Designing a minibinder against a Klebsiella LuxR family regulator

The starting design is a 74-residue minibinder that rests two strands and a helix against a mostly helical patch of a LuxR family transcriptional regulator from Klebsiella. All structures and binding effects here are model predictions, and experiments might show otherwise.

Target, possibly one domain of the protein: MPDLNDGDLTEERNISVVLINRYPLESIAIKTLLENKGVSVTGEAINGMDALRIVDQLQPNTIIVDVDLPDIDGIGLVETLRKRLYKGSIIVTSNKYEYFYSRCTASAGGNGFCE

Starting binder: MLSIRIKAYKDDEENSVRVIFTSNEGDTVTFIVDLEDKKAYIEEDGGVTEADVELSEEDLDDLLERADEDVKEI

Computed backbone of the complex, before any changes:
């Protein structure tokens, strides 16, 4: 009974996000800011390997990926996700490589390419 | 595009750092970080709540490095 309409309402009202960031305070801050705007953070990972697992498990419609991950470059993670046919939106964050934002981030349609 | 700016203000008397994350829309999240205990507290409306986080020395160094352009002397 609760499953049919809840799914539709959730997708219409909220963007579901998996946040992939190695920096603990930045993670909490981003989560707080997003949830204040009605954007649901449904999962978190601090490295690329856990990110792959959580994305497969949760199938979020958006992923926020920091470039600086401890095991793999965040851009490398994006490439891996696309090879695994992840279709959601990917947003890449970086404090030290801001110029990558405009070239390597996923579009709102879920296609991201470096140019 | 999500953009977050970090400002850190060190308090030598309290051995702590106030870390302010500001979004591109002006919303903020403020932490008080106790450098001895390596614990963070979220500061809201005059009160603090311990954040569910464990910080290493490397975590603190990385945070301050990411905020180096906006770090204020005590």
């Amino acid at each position: 009974m609760p499953d049919l309409n809840d799914g539709d309402l959730t997708e219409e009202r909220n963007i579901s996000v998996v946040l992939i960031n190695r920096y603990p305070l930045e993670s909490i801050a981003i989560k707080t800011l997003l949830e204040n705007k009605g954007v649901s953070v449904t999962g978190e990972a601090i490295n690329g390997m856990d990110a792959l697992r959580i994305v497969d498990q949760l199938q979020p419609n958006t992923i926020i990926v920091d470039v600086d991950l401890p095991d793999i470059d965040g851009i490398g993670l994006v490439e891996t996700l696309r090879k695994r046919l992840y279709k959601g939106s990917i947003i890449v964050t970086s404090n030290k490589y801001e110029y990558f934002y405009s070239r390597c981030t996923a579009s709102a349609g879920g296609n991201g390419f470096c140019e | 595009m999500l953009s977050i700016r970090i400002k850190a203000y060190k308090d030598d008397e309290e051995n702590s750092v106030r870390v302010i994350f500001t979004s591109n829309e002006g919303d903020t999240v403020t932490f008080i970080v106790d450098l001895e205990d390596k614990k963070a507290y979220i500061e809201e409306d005059g009160g603090v709540t311990e954040a569910d986080v464990e910080l290493s020395e490397e975590d603190l160094d990385d945070l301050l490095e990411r905020a180096d352009e906006d770090v204020k002397e005590i």

Binder strand residues F21, V29 and F31 cover a largely nonpolar surface that includes target L25, I28, A29 and L33. At one edge, binder E25 and D27 form salt bridges with target K37. From the binder's helix, D62 meets target Y23, L63 meets target L25, and R66 pairs with target E26.

Each variant is made from the best design so far, the parent, and compared with it. Edits carry forward only when the variant is predicted to be better.

What happens with F21R, E54S and R66H?

Prediction: Binding is expected to be severely impaired. In the parent, F21 lies against target L25, E26 and A29, and R66 offsets the charge of target E26. The variant cannot be placed reliably. Burying arginine on a mostly nonpolar surface is a plausible cost, though the edits cannot be separated.

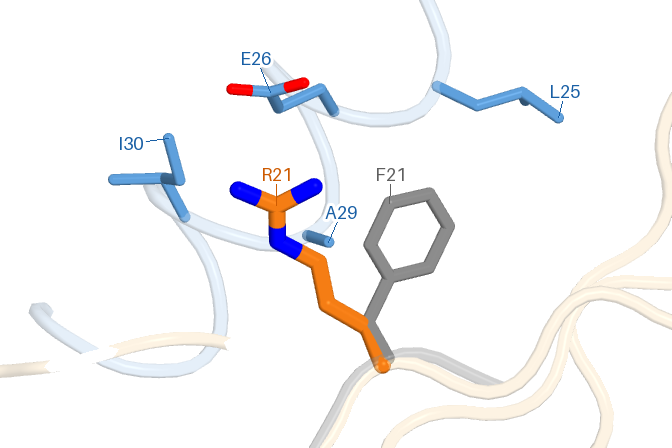
F21R near target L25, E26, A29 and I30, overlaid on the parent's pose, with the old side chain gray, the new one orange and target residues blue. These views use one predicted model apiece and draw its polar contacts as dashes; the discussion ignores those that don't recur across predictions.

How do E25Q, A40E and R66Q fare?

Prediction: They are predicted to be strongly deleterious, and no dependable binding arrangement emerges. The glutamines remove charges that paired with target K37 and E26, while A40E puts a charge near target L25. Any of these could contribute.

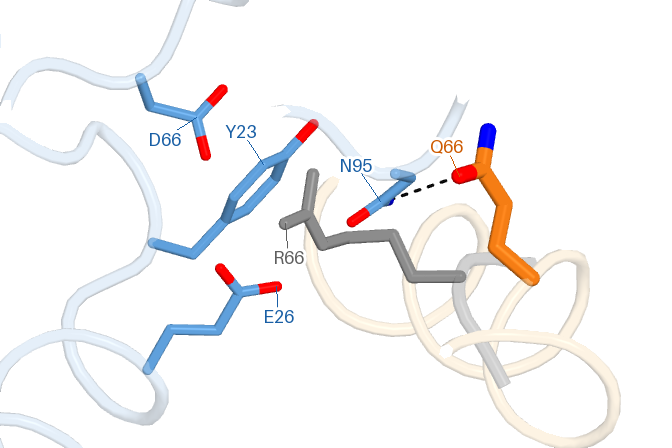
R66Q with target Y23, E26, D66 and N95.

What do L2F, I6T and L63Y do?

Prediction: This variant is predicted to improve binding and becomes the parent. Binder L2 only grazed the target, whereas F2 settles against target I30, L34 and I91, suggesting that the ring fills nonpolar space better. Binder Y63 keeps the contact with target L25, and T6 stays marginal. As the binder repositions, its R66 trades the salt bridge for a hydrogen bond to the backbone of target N95.

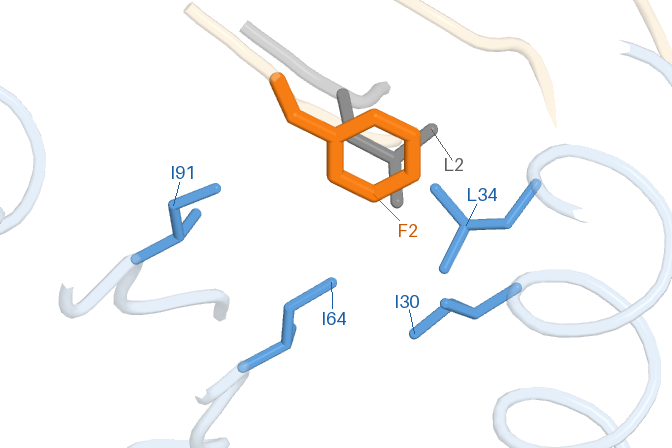
L2F with target I30, L34, I64 and I91.

What about E25Y with F31V?

Prediction: The pair is predicted to be deleterious. Binder Y25 cannot keep the salt bridge to target K37, and V31 reaches target L25 but, unlike phenylalanine, misses I28. Other binder residues move onto this patch, apparently without compensating.

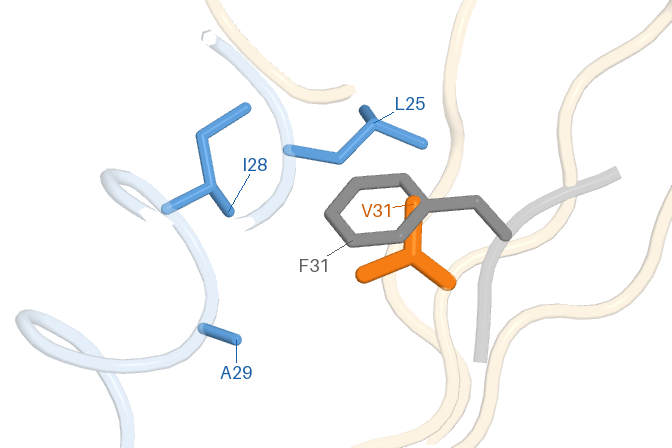
F31V with target L25, I28 and A29.

How does the binder respond to Y63W and R66T?

Prediction: Modelled binding is impaired. Despite its size, binder W63 only brushes target L25, where tyrosine sat firmly. Binder T66 loses the bond to target N95, probably because it is too short.

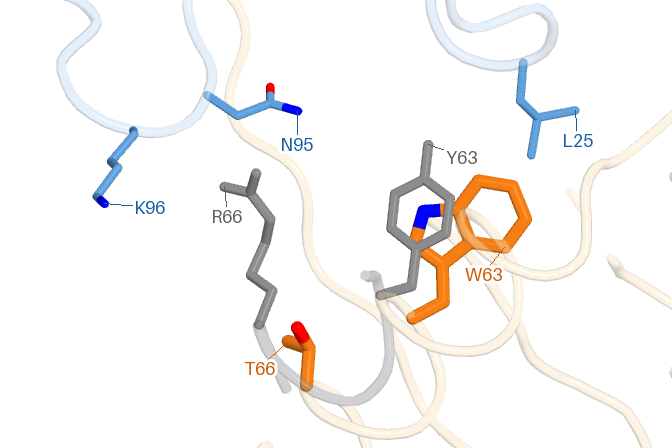
R66T and Y63W with target L25, N95 and K96.

What follows from A51M and D62N?

Prediction: The effect is predicted to be neutral, so the parent stays. The longer binder M51 gains a hold on target I28, but binder V53 lets go of target P24 and I28. D62N also removes the parent's salt bridge to target K96. Gains and losses may cancel.

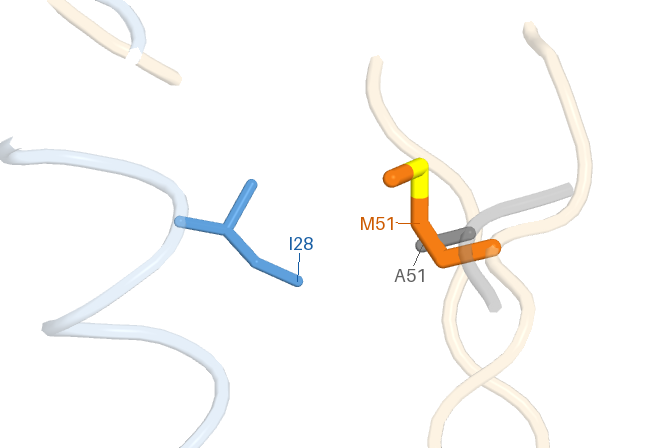
A51M with target I28.

What if the edits are M1S and D62H?

Prediction: They are predicted to be beneficial, and this variant is the new parent. Binder H62 gives up the salt bridge to target K96, lies against target Y23 and N95, and hydrogen bonds to target E26. A polar ring can serve both purposes. Binder S1 loses methionine's contact with target T105, while in the adjusted pose binder Y63 bonds to the backbone of target L25. The histidine is a likely contributor, though it is not tested alone.

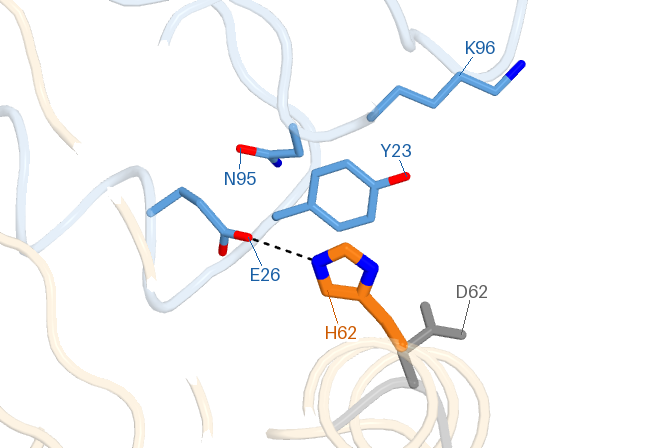
D62H with target Y23, E26, N95 and K96.

How do K10Y, A51V and D59E compare with this parent?

Prediction: They are predicted to impair binding. Binder position 59 moves from target P24 to Y23 and bonds to the backbone of target L25, while positions 10 and 51 remain peripheral. The cost may come from the accompanying shift, which separates binder L55 from target P24 and breaks the bond from binder H62 to target E26.

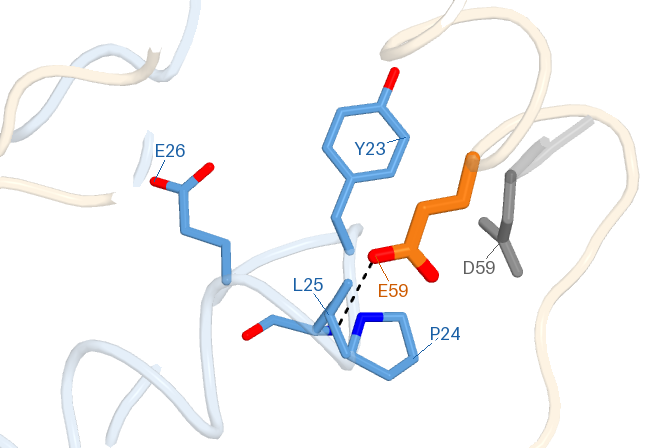
D59E with target Y23, P24, L25 and E26.

What is the effect of E25D and H62F?

Prediction: Computed binding is about unchanged, and neither edit is kept. Binder D25 still pairs with target K37. Binder F62 retains target Y23 but loses N95 and the bond to E26. A regained salt bridge from binder D27 to target K37 may help offset that.

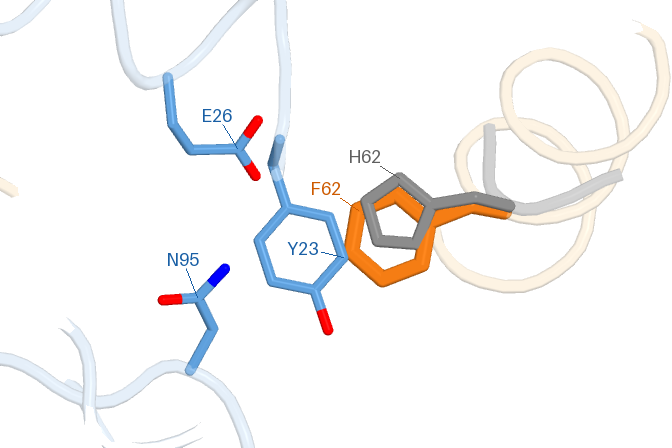
H62F with target Y23, E26 and N95.

And E25D combined with V29M and H62W?

Prediction: This combination is predicted to be deleterious. The salt bridge at binder position 25 survives, but M29 exchanges target L33 for I28. Binder W62 spreads over target Y23, N95 and K96 without bonding to E26, and binder Y63 loses its bond to the target backbone. The bulkier side chains may disturb the fit.

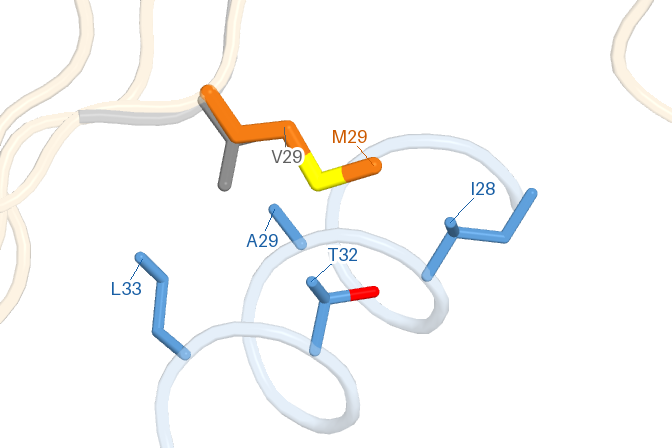
V29M with target I28, A29, T32 and L33.

Where do A40Y and H62L lead?

Prediction: A large loss of binding is predicted. Binder L62 abandons histidine's contacts with target Y23, E26 and N95. Binder Y40 presses on target L25, which alanine hardly reached, and binder V53, L55 and D59 lose contacts with target I28 or P24. The added bulk may be prying the surfaces apart.

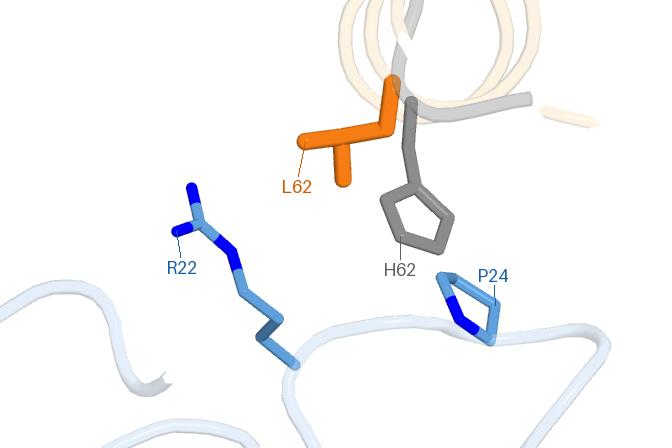
H62L with target R22 and P24, the parent overlaid on the variant's pose.

What comes of E25Y, V33F and A40G?

Prediction: These edits are predicted to be strongly deleterious. Binder position 25 loses its salt bridge to target K37, and positions 33 and 40 lose their light touch on target L25. Binder F31 also slips off target I28. Glycine might loosen the strand, something the contacts alone cannot establish.

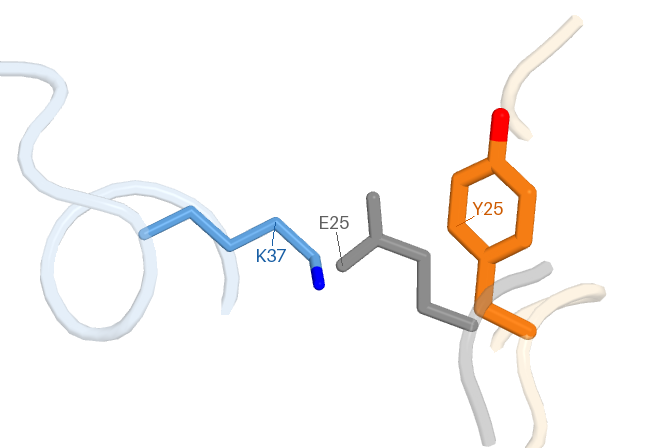
E25Y with target K37.

How does a variant with F2L, I20T and Y63L behave?

Prediction: It is predicted to impair binding. Binder F2 spanned target L33, L34 and K37, but leucine holds only L34. Binder L63 still touches target L25 but cannot make tyrosine's hydrogen bonds to target L25 and E26. With binder position 20 away from the interface, these reversions suggest that one or both rings matter.

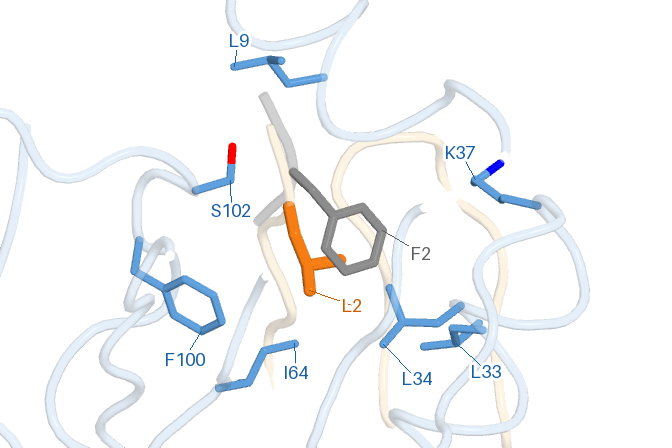
F2L with target residues including L33, L34, K37 and F100.

What changes with S1M, H62L and R66S?

Prediction: The computed effect is deleterious. Binder L62 keeps only target Y23, S66 loses arginine's contacts with target N95 and E98, and binder M1 adds little. Binder Y63 loses its hydrogen bonds too, so a depleted polar network is a reasonable explanation.

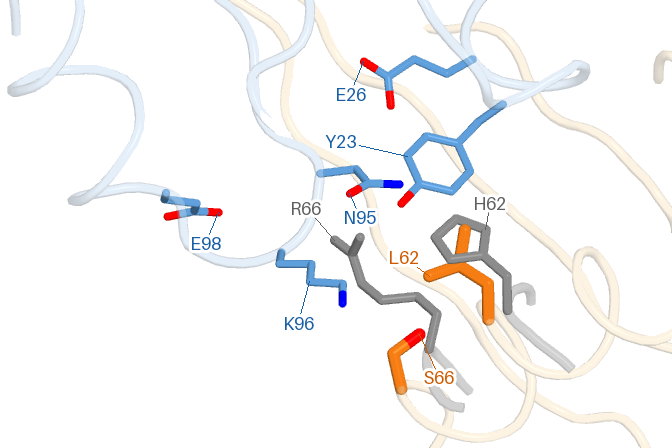
H62L and R66S with target Y23, E26, N95, K96 and E98.

What do S1K and F31I bring?

Prediction: Binding is predicted to suffer. Binder position 1 stays off the target, while I31 touches target L25 and A29 but misses I28. Binder F21 also leaves target L25. A branched side chain seems a poor substitute for the broad ring here.

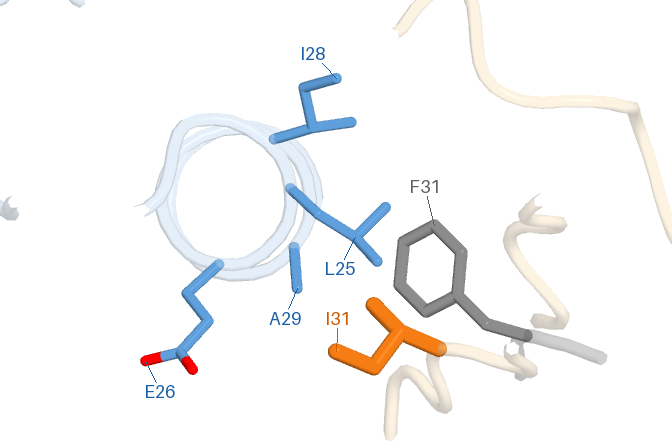
F31I with target L25, E26, I28 and A29.

What about F31M alongside R5A and E58Q?

Prediction: The variant is predicted to be deleterious. Binder M31 reaches target L25, E26 and A29 but, like valine and isoleucine, loses I28. E58Q removes a salt bridge to target R22, another possible cost, while binder position 5 remains marginal.

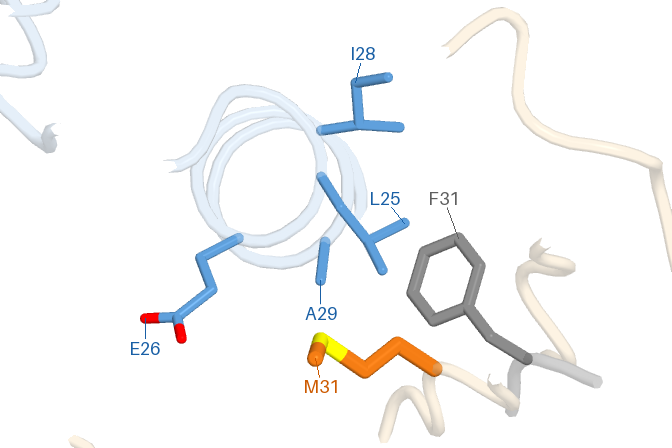
F31M with target L25, E26, I28 and A29.

How do D59F and R66E play out?

Prediction: Together they are predicted to impair binding. Binder F59 keeps target P24 and adds Y23. Binder E66 still bonds to target N95, but it loses E98 and brings a negative charge near target E26. Repulsion may outweigh the added packing.

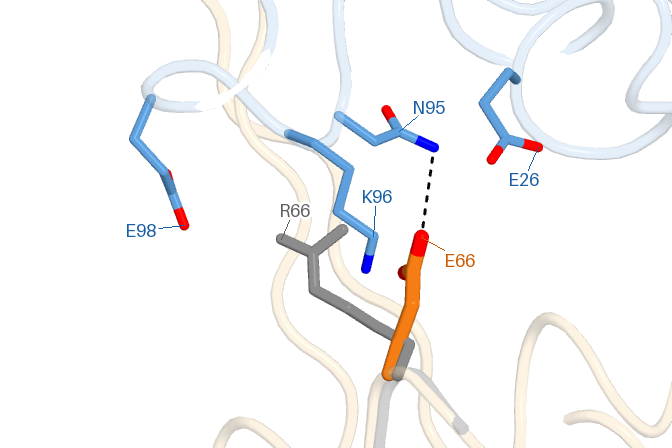
R66E with target E26, N95, K96 and E98.

What results from K7Y, D27R and Y63V?

Prediction: Weaker binding is expected. Binder positions 7 and 27 make little or no contact before or after. The clearest change is at binder V63, which only skims target L25 and lacks the reach and hydroxyl that let tyrosine bond to target L25 and E26.

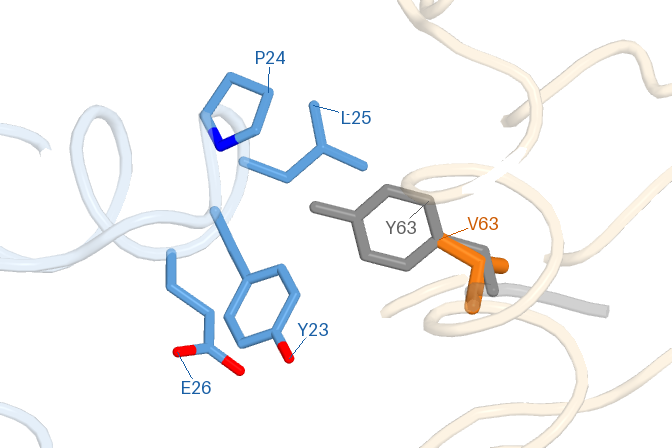
Y63V with target Y23, P24, L25 and E26.

What happens when H62F is paired with R66Q?

Prediction: The pairing is predicted to be deleterious. Binder F62 keeps just a glancing contact with target N95, and Q66 loses both target N95 and E98. Since H62F was tolerated alongside E25D, suspicion falls on the loss of arginine, although no variant isolates it.

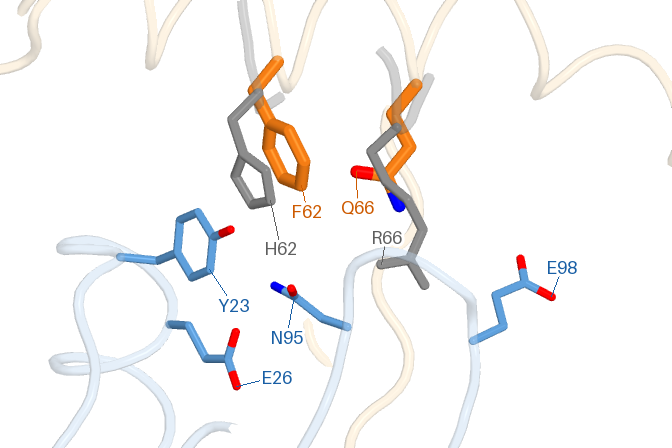
H62F and R66Q with target Y23, E26, N95 and E98.

The best design overall carries M1S, L2F, I6T, D62H and L63Y. It is predicted to bind far better than the start, with moderate confidence in the modelled interface.

Final binder: SFSIRTKAYKDDEENSVRVIFTSNEGDTVTFIVDLEDKKAYIEEDGGVTEADVELSEEDLDHYLERADEDVKEI

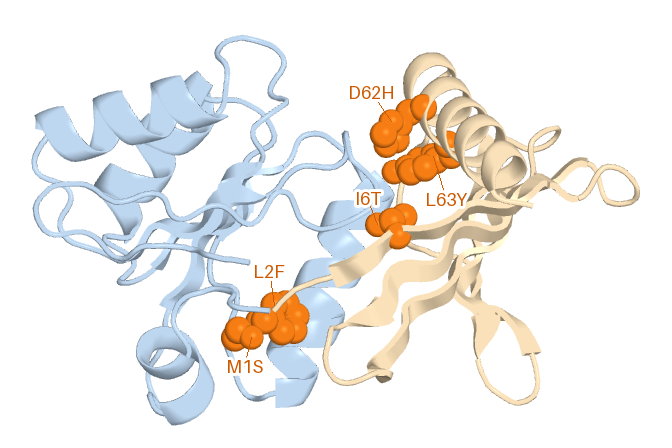
The final complex, with the target pale blue, the binder pale orange and side chains that differ from the start as orange spheres.

Against this target, the predictions favor a nonpolar center bordered by specific polar contacts. Binder F21, V29 and F31 cover target L25, I28, A29 and L33, with a ring preferred at position 31. Binder F2 and I4 extend that cover around target I30, L33 and L34, while binder V53, L55 and D59 gather around target P24.

On the binder's helix, they favor tyrosine at 63 to pack and hydrogen bond with target L25 and E26, and arginine at 66 to reach target N95 and E98. Histidine suits binder position 62, beside target Y23 and E26, although phenylalanine is tolerated in one setting. Acidic side chains at binder positions 25 and 58 match target K37 and R22.

Because the edits come in groups, what to avoid is an inference. The predictions argue against charge in the nonpolar center, smaller side chains at binder positions 31 and 63, tyrosine at 25, and replacing binder A40 or R66.